Nanobody recognition of an HPt domain from Thioclava

The target was an HPt (histidine phosphotransfer) domain-containing protein from Thioclava sp. SK-1, or possibly one domain of it. The binding site lay mainly on helices, where nonpolar side chains were interspersed with acidic ones.

Target sequence: MRCEETVRIDSDRIVALYSQMGQHAAERLMSKAIEDLAVQMVAVDVAIREGRQEAFGRAIDTLIPLATQVGMSKLVRIAQDLRAAVAAQDAVARDALLARLVRIGDRSLSEVWGIQDMSL

Starting nanobody sequence: EVQLVESGGGLVQAGGSLRLSCAASGSISSSALVGWYRQAPGKQRVVVASITGFGGTIYSNSVKGRFTISRDNAKNTVYLQMNSLKPEDTAVYYCWLLDINYNRYWGQGTQVTVSS

The predicted pose of the binder on its target:
Amino acid sequence: MRCEETVRIDSDRIVALYSQMGQHAAERLMSKAIEDLAVQMVAVDVAIREGRQEAFGRAIDTLIPLATQVGMSKLVRIAQDLRAAVAAQDAVARDALLARLVRIGDRSLSEVWGIQDMSL
Amino acid sequence: EVQLVESGGGLVQAGGSLRLSCAASGSISSSALVGWYRQAPGKQRVVVASITGFGGTIYSNSVKGRFTISRDNAKNTVYLQMNSLKPEDTAVYYCWLLDINYNRYWGQGTQVTVSS
Repeated sequence: MRCEETVRIDSDRIVALYSQMGQHAAERLMSKAIEDLAVQMVAVDVAIREGRQEAFGRAIDTLIPLATQVGMSKLVRIAQDLRAAVAAQDAVARDALLARLVRIGDRSLSEVWGIQDMSL
Repeated sequence: EVQLVESGGGLVQAGGSLRLSCAASGSISSSALVGWYRQAPGKQRVVVASITGFGGTIYSNSVKGRFTISRDNAKNTVYLQMNSLKPEDTAVYYCWLLDINYNRYWGQGTQVTVSS
């Protein structure tokens, strides 16, 4: 039986952001971050499937700072491992890590949205 | 360039159901996000539900368990099944799409009114 992988968002970082800039401005920033993450995750997938190394490099190097900014530490680790697997030309690890990135990325987007949607 | 056209809005009693549809004039298979926002009178437009480029679904806490978003890529259509409707769900509902080039598209909106 496969144990379901959990996602933990650094909510203290997000709470601090809301406190510092106010709810309206923080909501706009988080909405933009969610959109940027969603775009870059698709760009990573497309670049791998099309064998486009430079496009992959741009997408993964954009994704990692975005995910870091919003406290998605597990997504950051997976993205870093995927970058290493691509650099090592390890297709088995790459394919497994991409599948995990997609799954954890979708979960992470949902978790960040849940935090944004809660009044602080 | 994508055009989005909503349908299915209307007046319904609390506890009732509605199904919204959003027909796209172009392919939605390359979208990063597609879904629904709503805007209640005097309030800002907020996201209701979205589908990621991989088919993952995201819901606002206020609609989880009551609303279901889905899409049919072959028909270029996005759906929002709204069950157990409440007066606070009253709003103009907008279909929206963000593509991988950061282009954002909005529908014209469809009114949903839930009477108590």

All structures and binding outcomes described here came from computation, and none was measured. Residues are numbered sequentially along each chain, not by an antibody scheme. Every mutation was in the nanobody, and each trial was built on and compared with the baseline, the best design up to that point.

Trial 1. F54L changed a CDR2 phenylalanine that rested against target M41, V42, D45 and V102. Predicted affinity was lower. Leucine reached the same four residues, but binder T52 no longer packed against target D106. The smaller side chain probably filled this largely nonpolar patch less well than the flat ring.

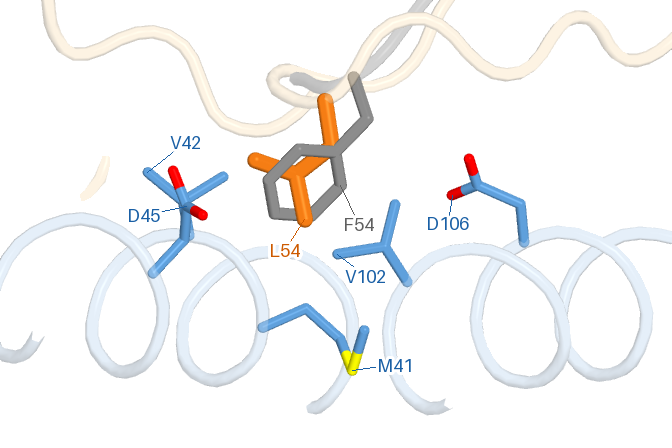
F54L beside target M41, V42, D45, V102 and D106, with the old side chain gray, the new one orange and target residues blue. Only one of the repeated predictions is pictured each time, with dashes for its possible hydrogen bonds; the description keeps to bonds found in a majority of the models.

Trial 2. I58M replaced a CDR2 isoleucine in contact with target L109, S110 and W113. The modelled interface improved, and I58M entered the baseline. Methionine kept all three partners, while two hydrogen bonds appeared nearby, from the binder's Y59 backbone to target W113 and from binder N61 to target D117. A flexible, unbranched side chain may have let this stretch settle more closely onto the target.

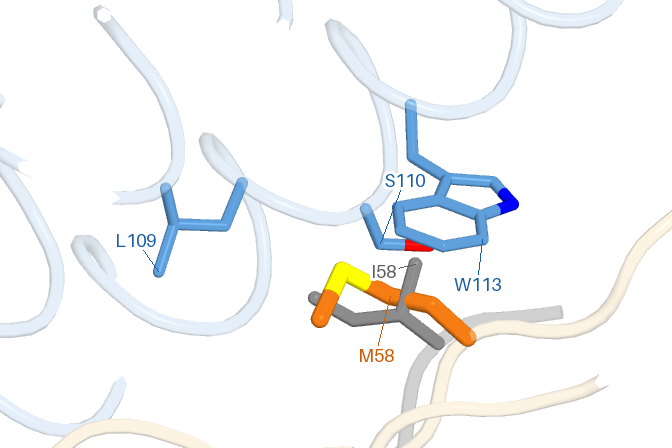
I58M with target L109, S110 and W113.

Trial 3. S31G, F54I and G55R were made together. S31 in CDR1 had grazed target V42, F54 had covered its four-residue patch, and G55 had lain just within reach of target D106. The calculation disfavored the combination. G31 made no steady contact, I54 missed target D45, and R55 formed no salt bridge with D106. Binder T52 lost its packing on D106, and binder N61 its new hydrogen bond. Poorer filling at position 54 was one plausible cause.

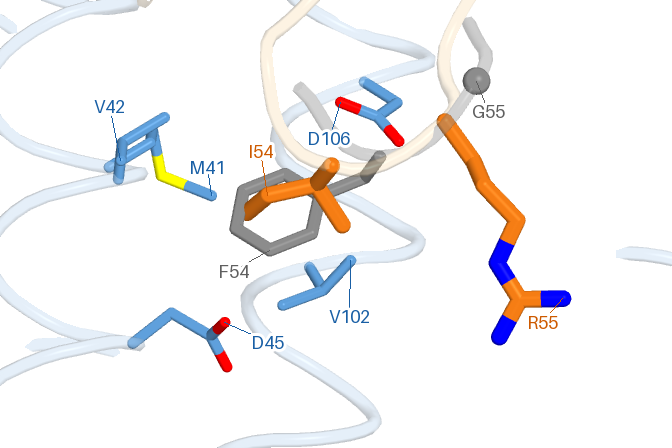
F54I and G55R with target M41, V42, D45, V102 and D106.

Trial 4. G56V, Y59W and Y102F altered three hydrogen-bonding residues. The backbones of G56 and Y59 had bonded to target D106 and W113, respectively, while Y102 in CDR3 had bonded to target D36 and Q40 and packed on D36 and V39. Predicted affinity fell sharply. W59 kept its backbone bond, but V56 and F102 offered only packing, and binder T52 and M58 each lost a contact. Putting a nonpolar group against the D106 carboxylate may have been costly, although no mutation was isolated.

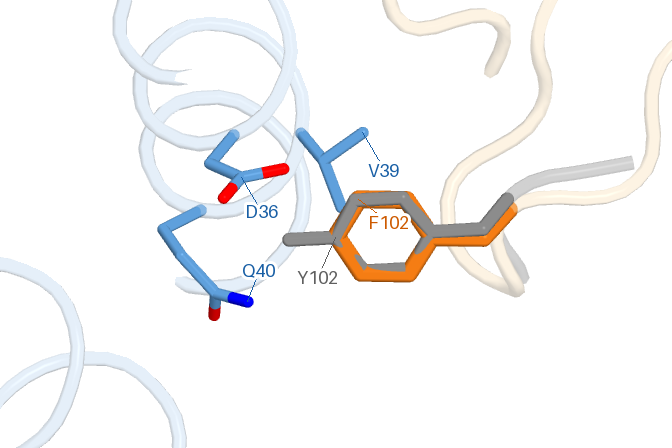
Y102F with target D36, V39 and Q40.

Trial 5. S50T, F54L and L98P involved three packing residues: S50 against target W113, F54 on the patch around target V42, and L98 of CDR3 against target E35 and V39. The modelled interface deteriorated greatly, and the nanobody shifted. T50 lost steady contact, L54 moved to target R103 and D106, and P98 lay on target V39 and V42. Binder A32 and G56 lost their contacts, outweighed by no apparent benefit from the new ones. Proline may have distorted CDR3, compounding the cost already seen for F54L.

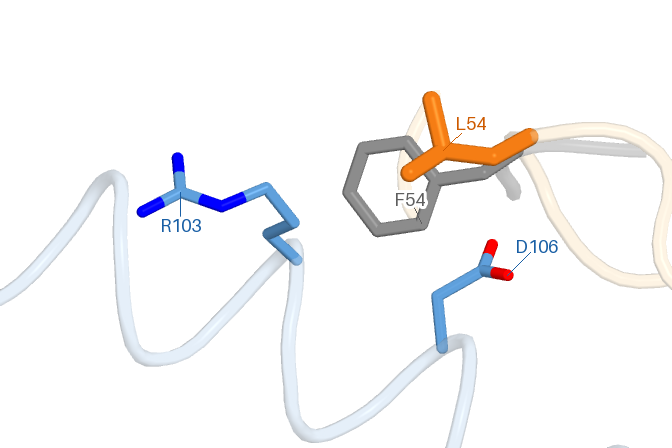
F54L with target R103 and D106, the old binder laid onto the new pose.

Trial 6. L33N, Y59L and Y102N replaced L33 of CDR1, which had leaned on target E35 and A38, and the two tyrosines, which had bonded to target W113 and to D36 and Q40. The calculation strongly disfavored this variant. It yielded no reliable binding arrangement, so there were no contacts from which to explain the result.

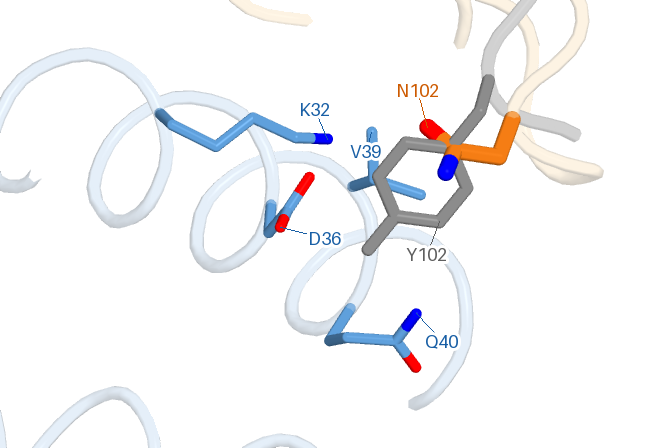
Y102N with target K32, D36, V39 and Q40.

Trial 7. G56R, Y59F and Y102K revisited the residues bonded to target D106, to W113, and to D36 and Q40, respectively. Predicted affinity was essentially unchanged, and the baseline stayed. R56 packed on target D106, R107 and S110, and F59 preserved the backbone bond. K102 formed a salt bridge with target D36. Each new positive charge also approached a like charge, target R107 or K32, so attraction and repulsion may have roughly cancelled.

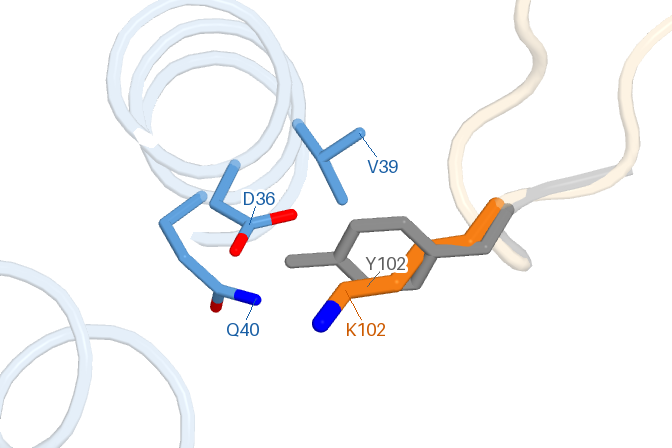
Y102K with target D36, V39 and Q40.

Trial 8. M58F, I100V and Y102G changed the methionine on target L109, S110 and W113, a CDR3 isoleucine on target V42, and the tyrosine beside target D36, V39 and Q40. Together they were predicted to diminish binding greatly. F58 missed L109, and the backbone bond from binder Y59 to W113 disappeared. V100 still reached V42, whereas G102 only brushed V39. A rigid ring may have fitted position 58 poorly, but its effect could not be separated from the shortening of two CDR3 side chains.

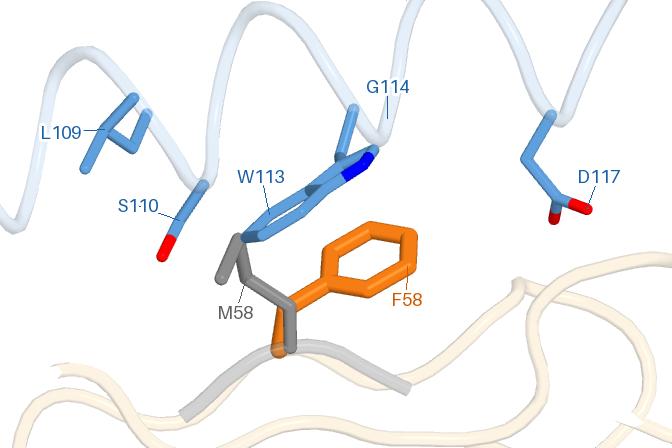
M58F with target L109, S110, W113, G114 and D117.

Trial 9. G56P alone replaced the glycine whose backbone had hydrogen-bonded to target D106. Predicted affinity was much lower. Proline, which has no backbone NH to donate, merely packed against D106. Binder T52 also lost both its hydrogen bond and its packing there, and binder M58 lost target L109. The ring probably disturbed the loop and deprived the carboxylate of two donors at once.

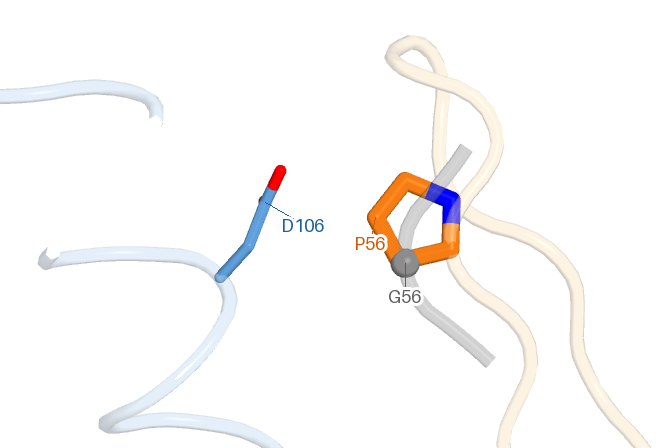
G56P with target D106.

Trial 10. T52V, F54G and G55A all fell in CDR2, where T52 had bonded to target D106, F54 had covered the patch around target V42, and G55 had skimmed D106. The modelled interface deteriorated severely, and no dependable complex emerged. Removing a hydroxyl donor and an aromatic ring together may have left the loop with too little to hold it in place.

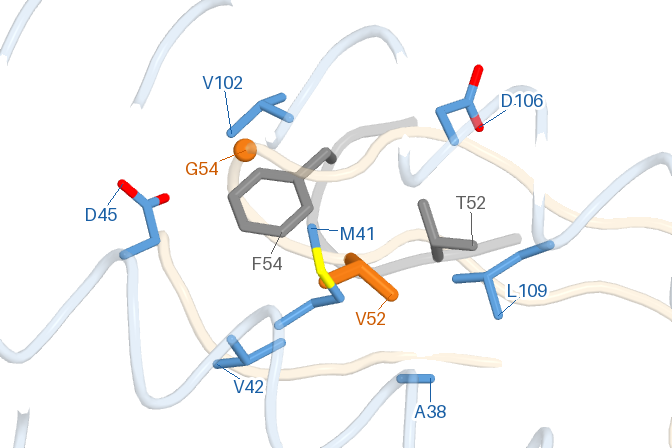
F54G and T52V with target A38, M41, V42, D45, V102, D106 and L109.

Trial 11. F54W exchanged the ring on target M41, V42, D45 and V102 for a larger one. The mutation was disfavored by the calculation. Tryptophan gained target D106 but gave up D45, and binder T52 again lost its packing on D106. Since leucine had also fallen short, the patch appeared to select for the size and shape of phenylalanine rather than for bulk alone.

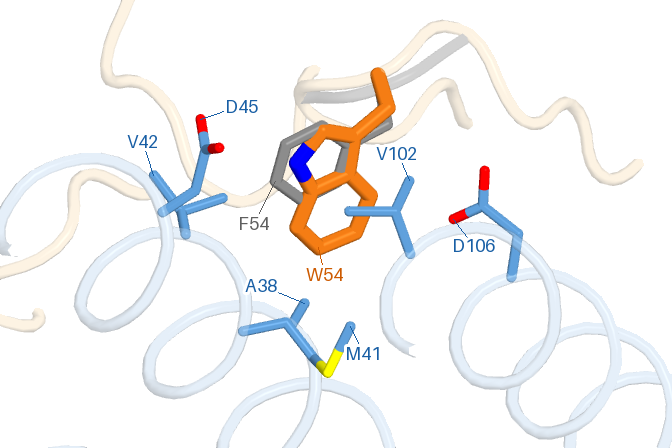
F54W with target A38, M41, V42, D45, V102 and D106.

Trial 12. S30G, A32P and G56T spanned two loops. In CDR1, S30 had grazed target V42 and A32 had packed on target A38 and V39; in CDR2, G56 had bonded to target D106. The set was predicted to boost binding, and all three mutations were carried forward. G30 remained peripheral, P32 added V42 to its contacts, and T56 both packed on D106 and hydrogen-bonded to it. Binder F54, W96 and I100 gained contacts, while M58 and Y102 each lost one. Broader nonpolar coverage and a polar partner for D106 could both have helped.

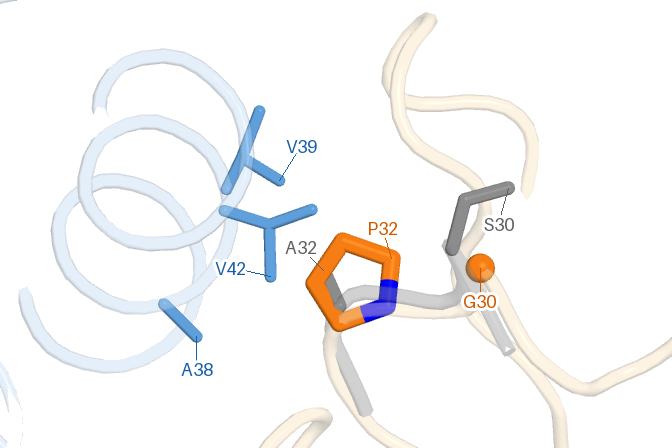
A32P and S30G with target A38, V39 and V42.

Trial 13. T52V, Y102F and R104I removed three polar groups. T52 had bonded to target D106, Y102 had bonded to target Q40, and R104 of CDR3 had formed a salt bridge with target E35. Predicted affinity dropped steeply. V52 packed on target L109, F102 kept only its packing, and I104 made no steady contact. New backbone bonds from binder residues 54 to 56 to D106 evidently did not compensate. The missing T52 hydroxyl was a possible cause, though it was not tested alone.

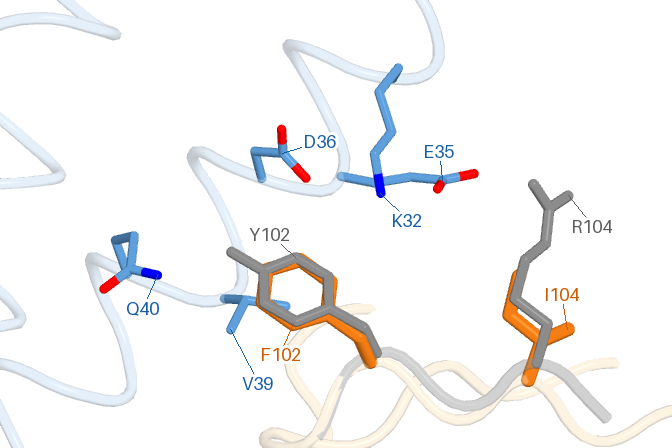
Y102F and R104I with target K32, E35, D36, V39 and Q40.

Trial 14. G53Y, Y102G and R104S enlarged a CDR2 glycine at the edge of target V42 and trimmed the CDR3 residues that had engaged target D36, V39, Q40 and E35. The calculation favored this variant, which became the baseline. Y53 packed on V42, and binder S50 gained a hydrogen bond to target W113. G102 scarcely reached V39, S104 had no steady partner, and binder Y59 and N61 each lost a hydrogen bond. Added cover over V42 may have outweighed these losses, and the polar contacts of positions 102 and 104 were dispensable in this setting.

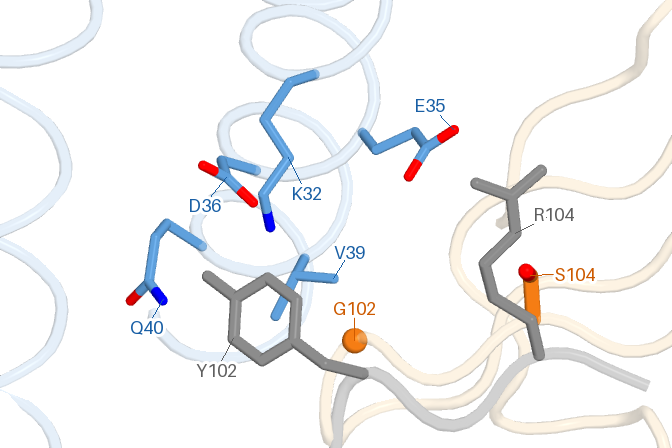
Y102G and R104S with target K32, E35, D36, V39 and Q40.

Trial 15. Y59L, L98K and I100L changed residues that had, respectively, brushed target W113, packed on target E35 and V39, and packed on target V42. Predicted affinity was lower. All three kept their partners, and K98 added a salt bridge with E35, but binder S50 lost its hydrogen bond to W113. The ion pair may not have repaid the cost of placing a charge beside nonpolar V39.

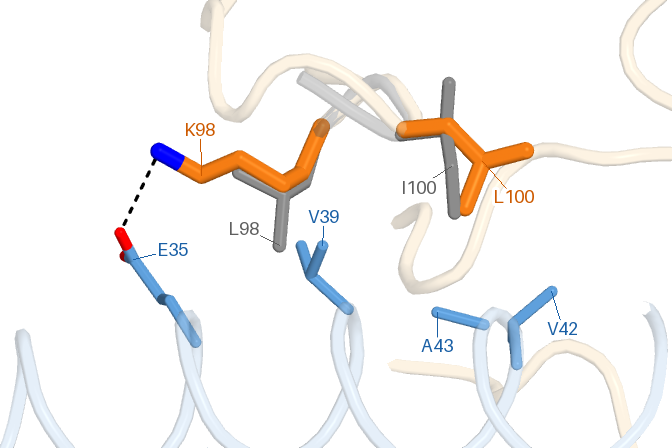
L98K and I100L with target E35, V39, V42 and A43.

Trial 16. P32L, F54L and I100P replaced three residues that converged on target V42, with P32 also covering target A38 and V39, and F54 extending to target M41, D45, V102 and D106. This combination was strongly disfavored by the calculation, and no credible docking position was found. Moving one proline out of CDR1 and putting another into CDR3 may have reshaped both loops, on top of the loss of the ring.

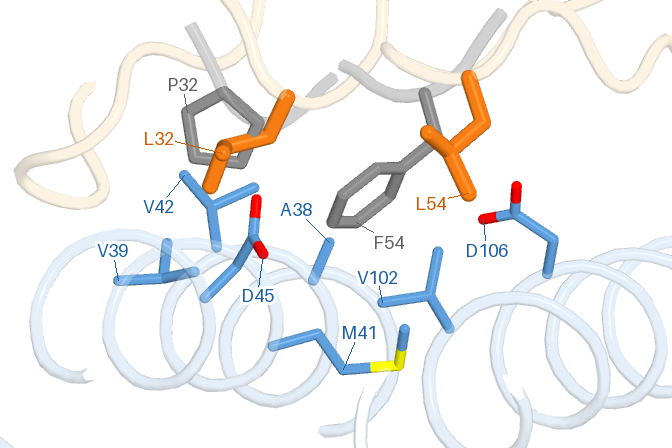
F54L and P32L with target A38, V39, M41, V42, D45, V102 and D106.

Trial 17. L33H, D99E and G102R concerned lightly engaged positions, L33 near target I34 and A38, and D99 and G102 near target V39. The modelled interface deteriorated markedly, and the binder changed position. E99 stayed peripheral and R102 formed a salt bridge with target D36. Target W113 now met binder H33, Y37 and W96 instead of V47 and S50. The rearranged packing around W113 probably cost more than the salt bridge supplied.

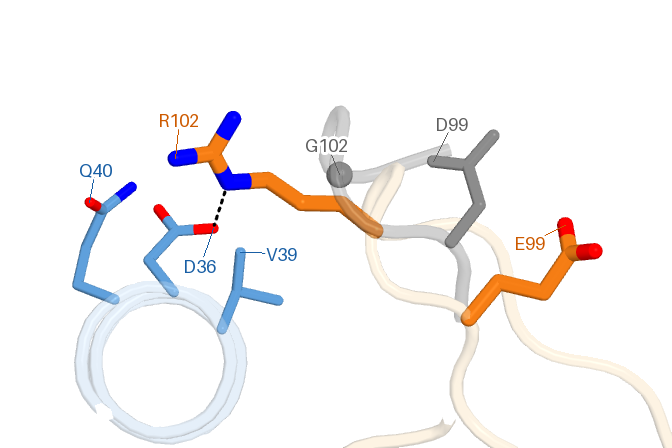
G102R and D99E with target D36, V39 and Q40.

Trial 18. Y53F, T56I and L98I altered the tyrosine on target V42, the threonine bonded to target D106, and the leucine on target E35 and V39. They were predicted to diminish binding substantially. F53 still packed on V42, but I56 could not donate a side-chain hydrogen bond and I98 missed V39. Binder S50 lost its bond to target W113, and T52 its packing on D106. As with valine and proline, a purely nonpolar side chain at position 56 seemed ill suited to the carboxylate, though the other mutations may have contributed.

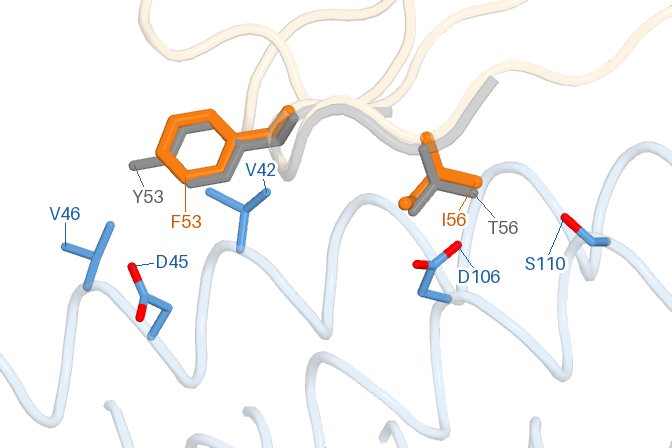
Y53F and T56I with target V42, D45, V46, D106 and S110.

The best design overall came from trial 14 and carried S30G, A32P, G53Y, G56T, I58M, Y102G and R104S. Its interface was modelled with confidence, and its predicted affinity was far higher than that of the starting nanobody.

Final nanobody sequence: EVQLVESGGGLVQAGGSLRLSCAASGSISGSPLVGWYRQAPGKQRVVVASITYFGTTMYSNSVKGRFTISRDNAKNTVYLQMNSLKPEDTAVYYCWLLDINGNSYWGQGTQVTVSS

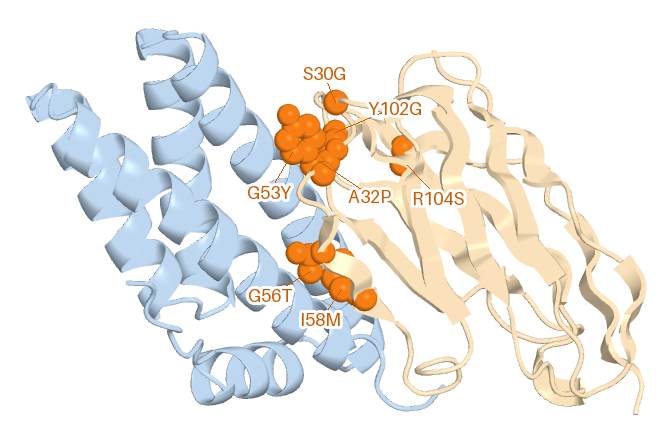
The whole final complex, with the target pale blue, the binder pale orange and the side chains that differ from the start as orange spheres.

The predictions favored a binder that covered the target's nonpolar surface around A38, V39, M41 and V42. Phenylalanine suited binder position 54 better than leucine or tryptophan, and it was supported by P32, Y53, L98 and I100. Target D106 was best served by small hydroxyl-bearing side chains, the threonines at binder positions 52 and 56. Target W113 was held by binder V47, S50 and a flexible methionine at 58. Only the preferences at 54 and 58, and the penalty for proline at 56, rested on single mutations.

The calculations argued against purely nonpolar replacements facing target D106, against losing the ring at binder position 54, and, less directly, against proline at 98 or 100. Variants with new salt bridges to target E35 or D36 brought no predicted gain, so close-fitting nonpolar packing and hydrogen bonds to D106 took priority over added charge.